Fitting a nanobody to a PepSY-like domain from Pedobacter

A protein surface rich in glutamine and tyrosine poses a chemical problem: a binder must cover its rings and nonpolar patches while replacing the hydrogen bonds its polar groups make with water. Such a site, formed mainly of strands, was the target here, on a beta-lactamase-inhibitor-like PepSY-like domain-containing protein from Pedobacter. All structures and binding outcomes were computed, and none was measured.

Target sequence: MKYALTFLLCLFGLFSCAQHFKLNQLESLIGQPVSSVTDSLVQHRWEVRPELSGKQGHQLYKTFSFGNHASEQGKALSWFRIQADNEITNQLYYQVSGAEAYQLILEEIKQTGAEKKDIQEIEAQQISTYYISTDYIFQTIVGNDSYTIMVMPNQ

Starting nanobody: QVQLQESGGGLVQAGGSLRLSCAASGRTSDSPVIGWFRQAPGKEREFVAAVNWVINYTYNADSVKGRFTISRDNAKNTVSLQMNSLKPEDTAVYYCAAGSLNIFFAGEYDYWGQGTQVTVSS

Residues are numbered sequentially along each chain, without an antibody numbering scheme. Each round made swaps in the nanobody and compared the variant with the reference, the best design up to that point.

1. The Asn102Trp, Phe104Asn variant underperformed the reference in predicted binding. In CDR3, the backbone of Asn102 had hydrogen-bonded to target Gln83, Gln91 and Tyr93, while Phe104 lay against target Gln59. The variant could not be placed reliably, leaving the responsible swap unknown.

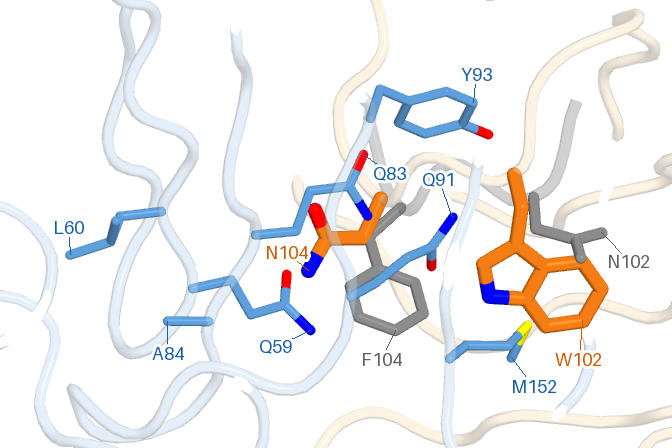
Asn102Trp and Phe104Asn near target Gln59, Gln83 and Tyr93, with old side chains gray, new ones orange and target residues blue. The close-ups each come from a single predicted structure, whose polar contacts are dashed; only those that persist from model to model count as bonds in the text.

2. Given Ser100Asn, Leu101Asp and Asn102Phe, predicted binding dropped. In this CDR3 stretch, Ser100 had rested on target Ile122 and Leu101 had grazed target Tyr93. No dependable binding mode emerged, perhaps because the added charge and bulk disturbed the backbone hydrogen bonds at 102.

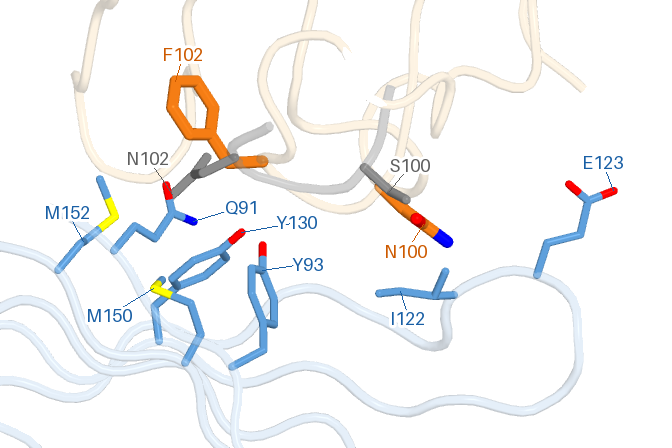
Asn102Phe and Ser100Asn with target Gln91, Tyr93 and Ile122.

3. Asn56Gly, Asn102Phe and Phe105Pro together were predicted to reduce affinity. Asn56 in CDR2 had no lasting contact, but Phe105 in CDR3 had covered target Gln56, Gln59, Leu60 and Tyr61. Proline removes that ring and restricts the backbone, a plausible cost, though the variant's placement was uncertain.

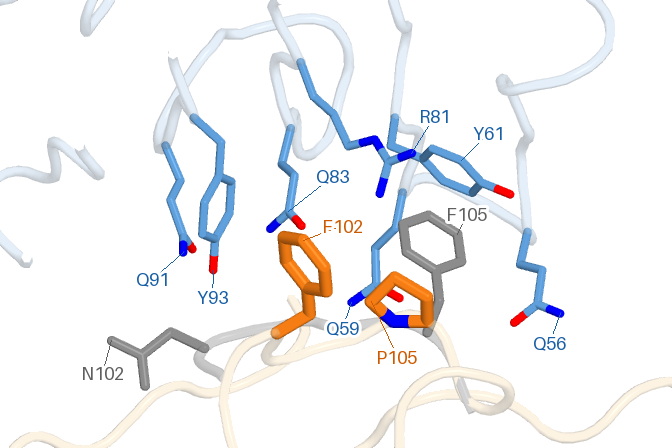
Asn102Phe and Phe105Pro, laid onto the earlier pose, near target Gln59, Tyr61 and Gln83.

4. The Asn56Glu, Asn102His, Phe104Leu variant fell short of the reference in modelled binding. Its complex was too uncertain to show whether the contacts of 102 and 104 survived. Every variant so far had put a ring at 102, suggesting, without isolating, a poor fit there.

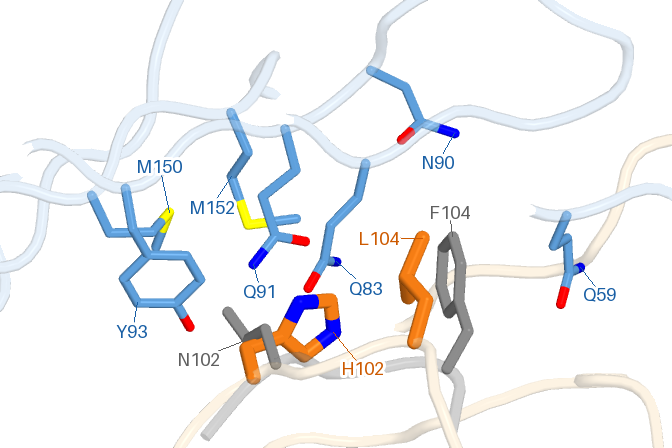
Asn102His and Phe104Leu beside target Gln59, Gln83 and Tyr93.

5. With Asp30Gly and Ser100Asp, predicted binding stayed level, and the reference was kept. Position 30 in CDR1 only brushed the target around Glu121 before and after, and Asp100 rested on target Ile122 as serine had. These contacts appeared tolerant of change.

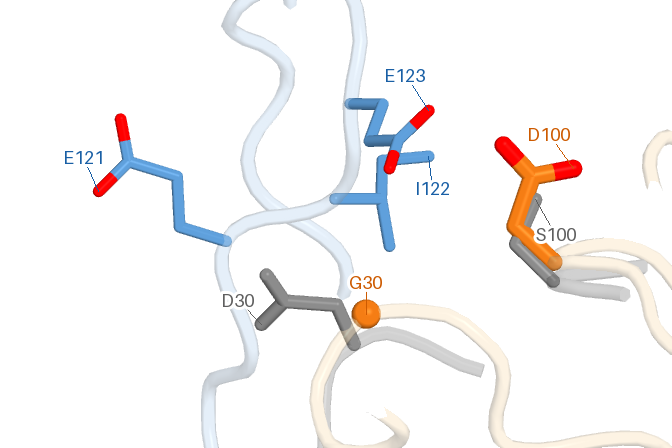
Ser100Asp and Asp30Gly beside target Glu121, Ile122 and Glu123.

6. Ile55Thr with Tyr57Trp was predicted to reduce affinity greatly. In CDR2, Ile55 had packed against target Tyr130, Ile132 and Ile137, while Tyr57 covered target Met152 and hydrogen-bonded to the backbone of target Pro153. The variant found no trustworthy fit; smaller, polar threonine may have suited this greasy patch poorly.

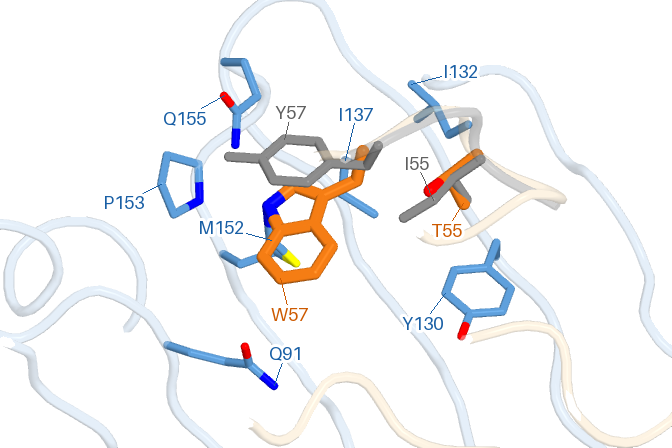
Tyr57Trp and Ile55Thr near target Tyr130, Ile137 and Met152.

7. The Asp30Tyr, Phe104Tyr variant outperformed the reference in predicted binding and replaced it. Tyr30 packed against target Gln120, Glu121 and Ile122, removing an acid from an acidic neighborhood. Tyr104 retained target Gln59, added packing and a backbone hydrogen bond to target Gln83, and hydrogen-bonded to target Asp85. Either swap could have helped.

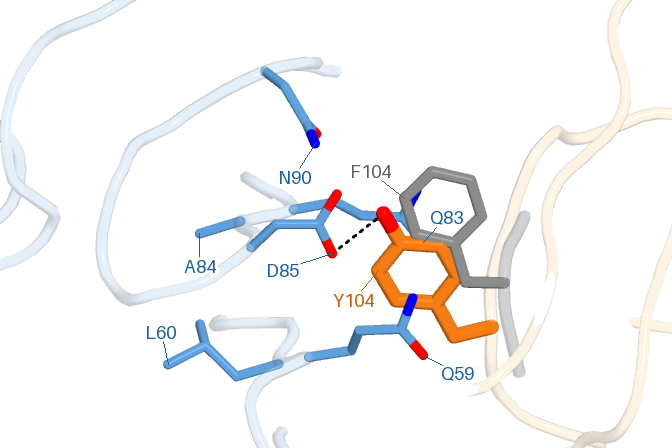
Phe104Tyr with target Gln59, Gln83 and Asp85.

8. Given Ile55Met and Ile103Val, computed binding dropped sharply. Ile55 had lain on target Tyr130 and Ile137, and Ile103 in CDR3 on target Gln83. Both swaps preserved nonpolar character, yet no reliable complex resulted, hinting that shape also mattered.

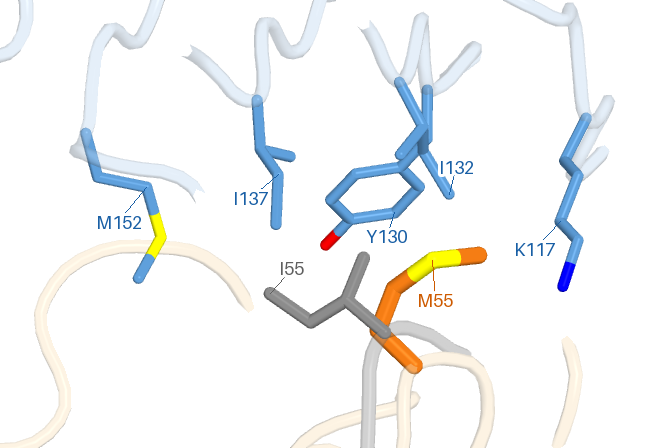
Ile55Met, laid onto the earlier pose, near target Tyr130, Ile137 and Met152.

9. Ser29Val, Pro32Asp and Tyr57Lys were jointly predicted to enhance affinity, and all were carried forward. In CDR1, position 29 stayed clear of the target. Where Pro32 had skimmed target Tyr130, Asp32 packed on it and hydrogen-bonded to it and target Gln139, despite the like charge of target Glu121 nearby. Lys57 kept only target Met152. The nanobody shifted: Asn102 traded its backbone hydrogen bonds for packing on target Gln83, and the Leu101 backbone bonded to target Tyr93. The new polar bonds may have outweighed the losses.

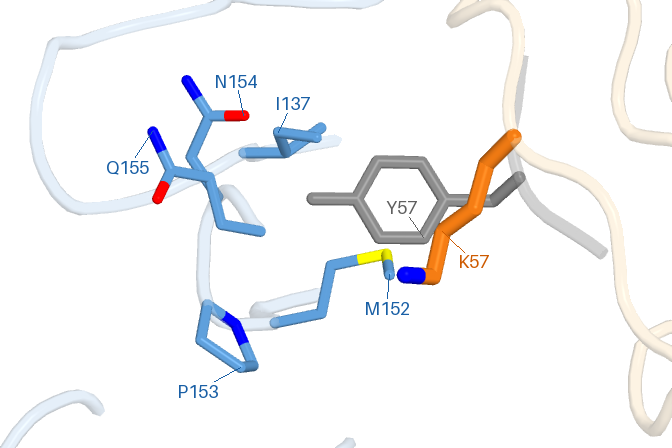
Tyr57Lys beside target Ile137, Met152 and Pro153.

10. The Asn52Ser, Ile55Leu variant fell far below the reference in predicted binding, and its position was unresolved. Asn52 in CDR2 had hydrogen-bonded to target Tyr130, while Ile55 covered target Tyr130, Ile137 and Met152. Serine may have been too short, or leucine branched in an unsuitable place.

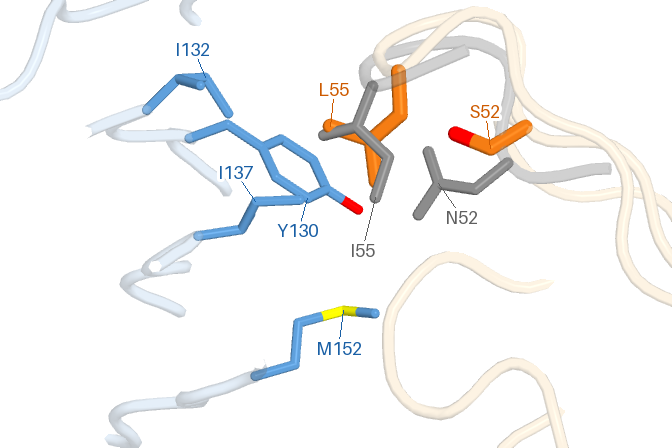
Ile55Leu and Asn52Ser near target Tyr130, Ile137 and Met152.

11. With Tyr30Arg and Ile103Val, predicted binding rose, giving a new reference. Arg30, like tyrosine in the shifted complex, merely brushed target Gln120, Glu121 and Ile122, and neither residue at 103 held a contact. The Leu101 backbone gained a hydrogen bond to target Gln83, but the swaps' own contacts did not explain the improvement. Valine's acceptance here cast suspicion on Ile55Met in round 8, although the background differed.

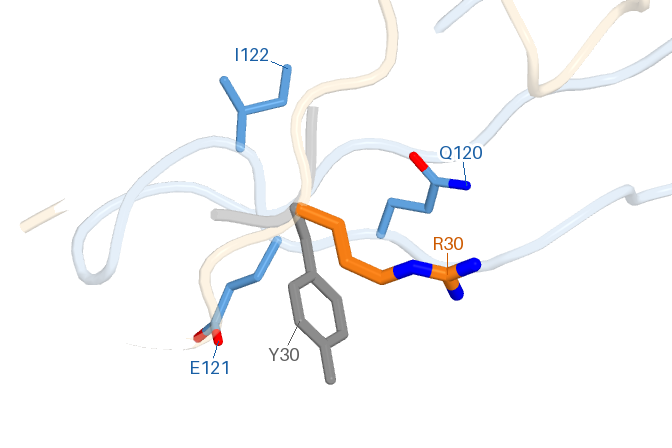
Tyr30Arg beside target Gln120, Glu121 and Ile122.

12. Ile55Phe, Asn102Arg and Phe105Trp were predicted to cut affinity heavily. Ile55 had occupied the nonpolar patch, Asn102 had touched target Gln83, and Phe105 had spanned target Gly54, Lys55, Gln56, Gln59 and Tyr61. Enlarging them all may have crowded the interface, though no credible structure showed this.

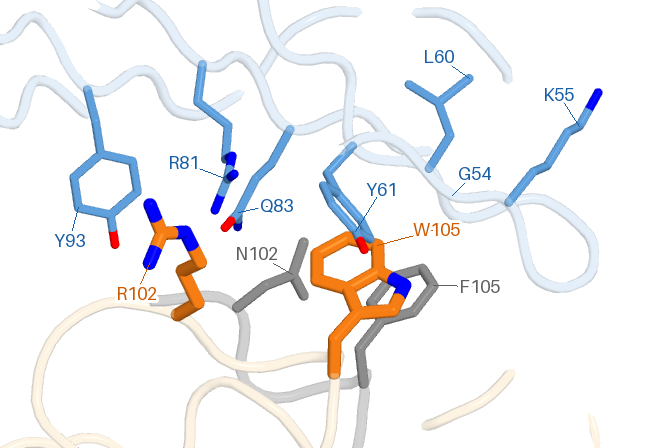
Phe105Trp and Asn102Arg near target Lys55, Tyr61 and Gln83.

13. The Ile55Asp, Leu101Tyr variant badly underperformed the reference in modelled binding, with no well-defined complex. Aspartate would be costly to bury against target Ile137 and Met152. Tyrosine might also have displaced Leu101's packing on target Tyr93 and the adjoining backbone hydrogen bonds.

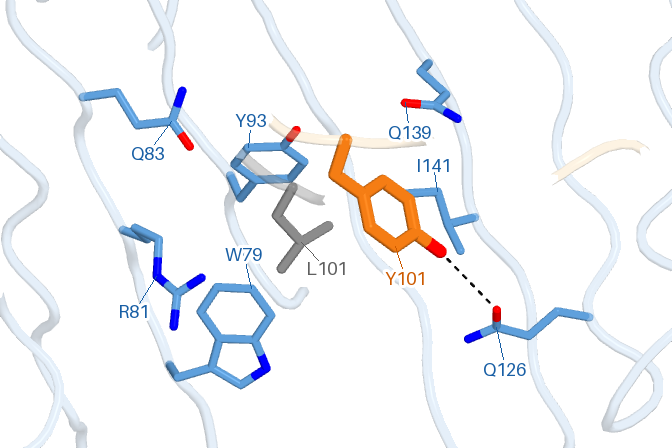
Leu101Tyr among target Trp79, Gln83 and Tyr93.

14. Given Lys57Met and Phe105Ser, predicted binding dropped steeply. Met57 kept the contact with target Met152. Ser105 touched and hydrogen-bonded to target Tyr61 but gave up the ring's wider coverage, the likelier cause. Leu101 also lost its bond to target Gln83, and new hydrogen bonds from nanobody Phe47, Tyr59 and Asn60 evidently did not compensate.

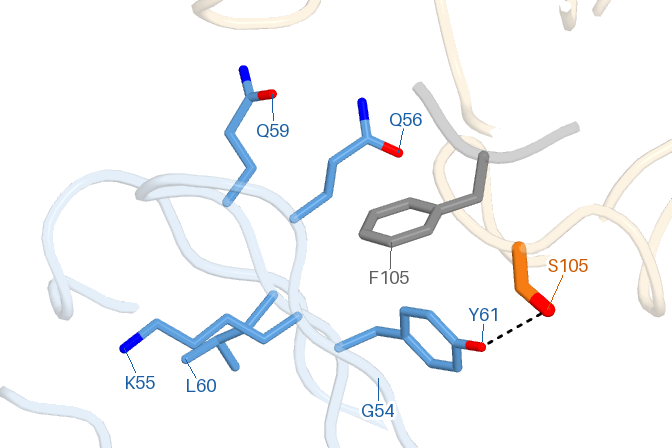
Phe105Ser with target Gln56, Gln59 and Tyr61.

15. Arg30Phe with Tyr111His was predicted to be about neutral for affinity and was not retained. Phe30 lost arginine's glancing contact. His111 in CDR3 preserved tyrosine's hydrogen bond to target Glu123 without its packing. Neither the charge at 30 nor that packing appeared essential.

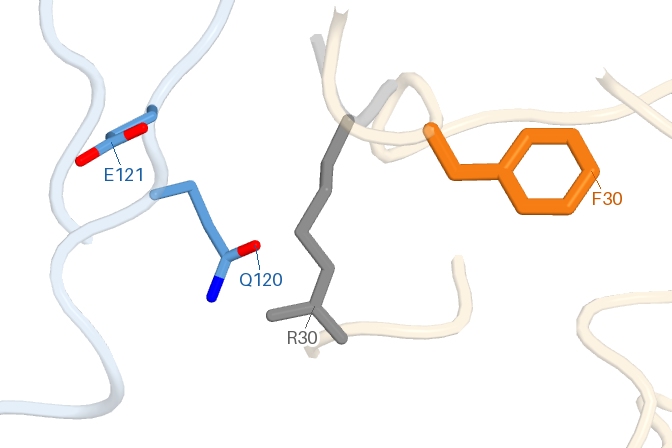
Arg30Phe near target Gln120 and Glu121.

16. The Asn102Ile, Tyr104Phe variant trailed the reference by a wide margin in predicted binding. Ile102 left target Gln83 for target Tyr61 and Arg81, while Phe104 packed on target Gln59 and now Gln83. Nanobody Val54 reached target Lys117, but Leu101 lost its bond to target Gln83. Extra packing apparently could not replace the polar arrangement.

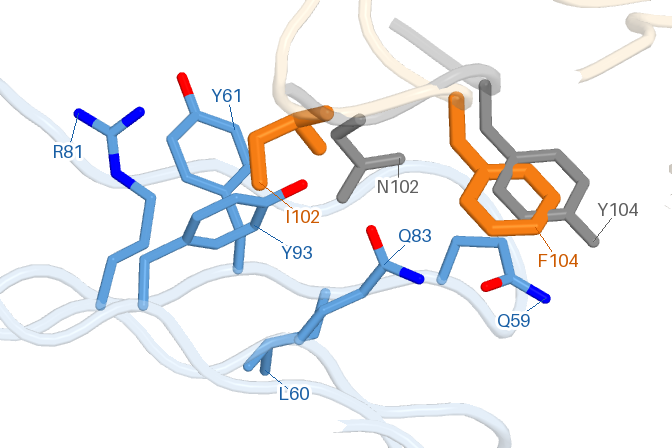
Asn102Ile and Tyr104Phe with target Gln59, Tyr61, Arg81 and Gln83.

17. With Asn52Trp, Phe105Asn and Tyr111His, computed binding fell markedly. Trp52 still hydrogen-bonded to target Tyr130 and added packing, but Asp32 no longer packed there. Asn105 offered only a hydrogen bond to target Tyr61, His111 scarcely reached target Glu123, and Leu101 again lost its bond to target Gln83. As in round 14, the missing ring at 105 was a likely contributor.

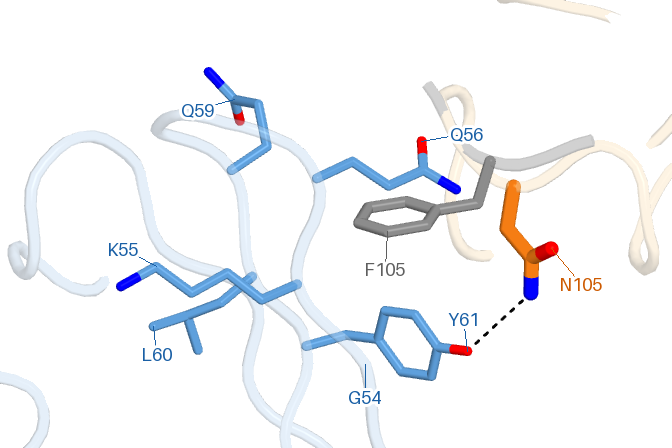
Phe105Asn with target Gln56, Gln59 and Tyr61.

The best design came from round 11 and carried Ser29Val, Asp30Arg, Pro32Asp, Tyr57Lys, Ile103Val and Phe104Tyr. Its interface was modelled with confidence, and its predicted binding far exceeded that of the starting nanobody.

Final nanobody: QVQLQESGGGLVQAGGSLRLSCAASGRTVRSDVIGWFRQAPGKEREFVAAVNWVINKTYNADSVKGRFTISRDNAKNTVSLQMNSLKPEDTAVYYCAAGSLNVYFAGEYDYWGQGTQVTVSS

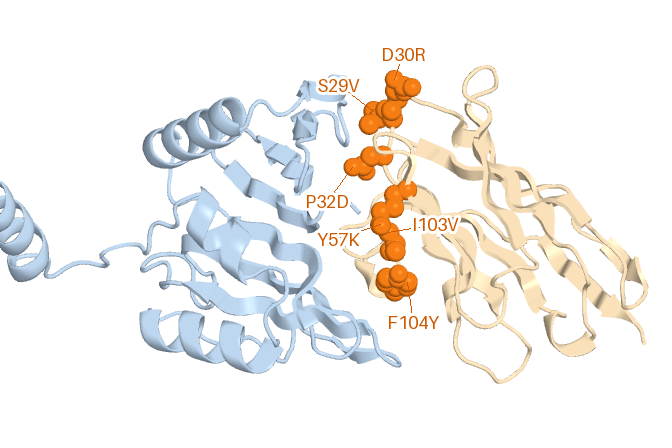
The final complex, with the target pale blue, the nanobody pale orange and side chains differing from the start as orange spheres.

The predictions favored close nonpolar fits supported by hydrogen bonds, although grouped swaps left individual preferences as inferences. Target Tyr130 was best served by short polar partners, Asp32 and Asn52, with Val54 alongside and branched Ile55 extending over target Ile137 and Met152. In CDR3, the favored arrangement had Leu101 on target Tyr93, its backbone bonded to that residue and target Gln83, with compact, polar Asn102 beside it. Aromatic Tyr104 and Phe105 covered the target surface around Gln59, while Glu108 formed a salt bridge with target Arg81 and Tyr111 hydrogen-bonded to target Glu123.

Position 30 accepted varied chemistry. The predictions disfavored every variant that replaced Asn52, Ile55, Leu101, Asn102 or Phe105, and argued particularly against reshaping 55, putting bulky or nonpolar groups at 102, or exchanging the ring at 105 for a small polar side chain.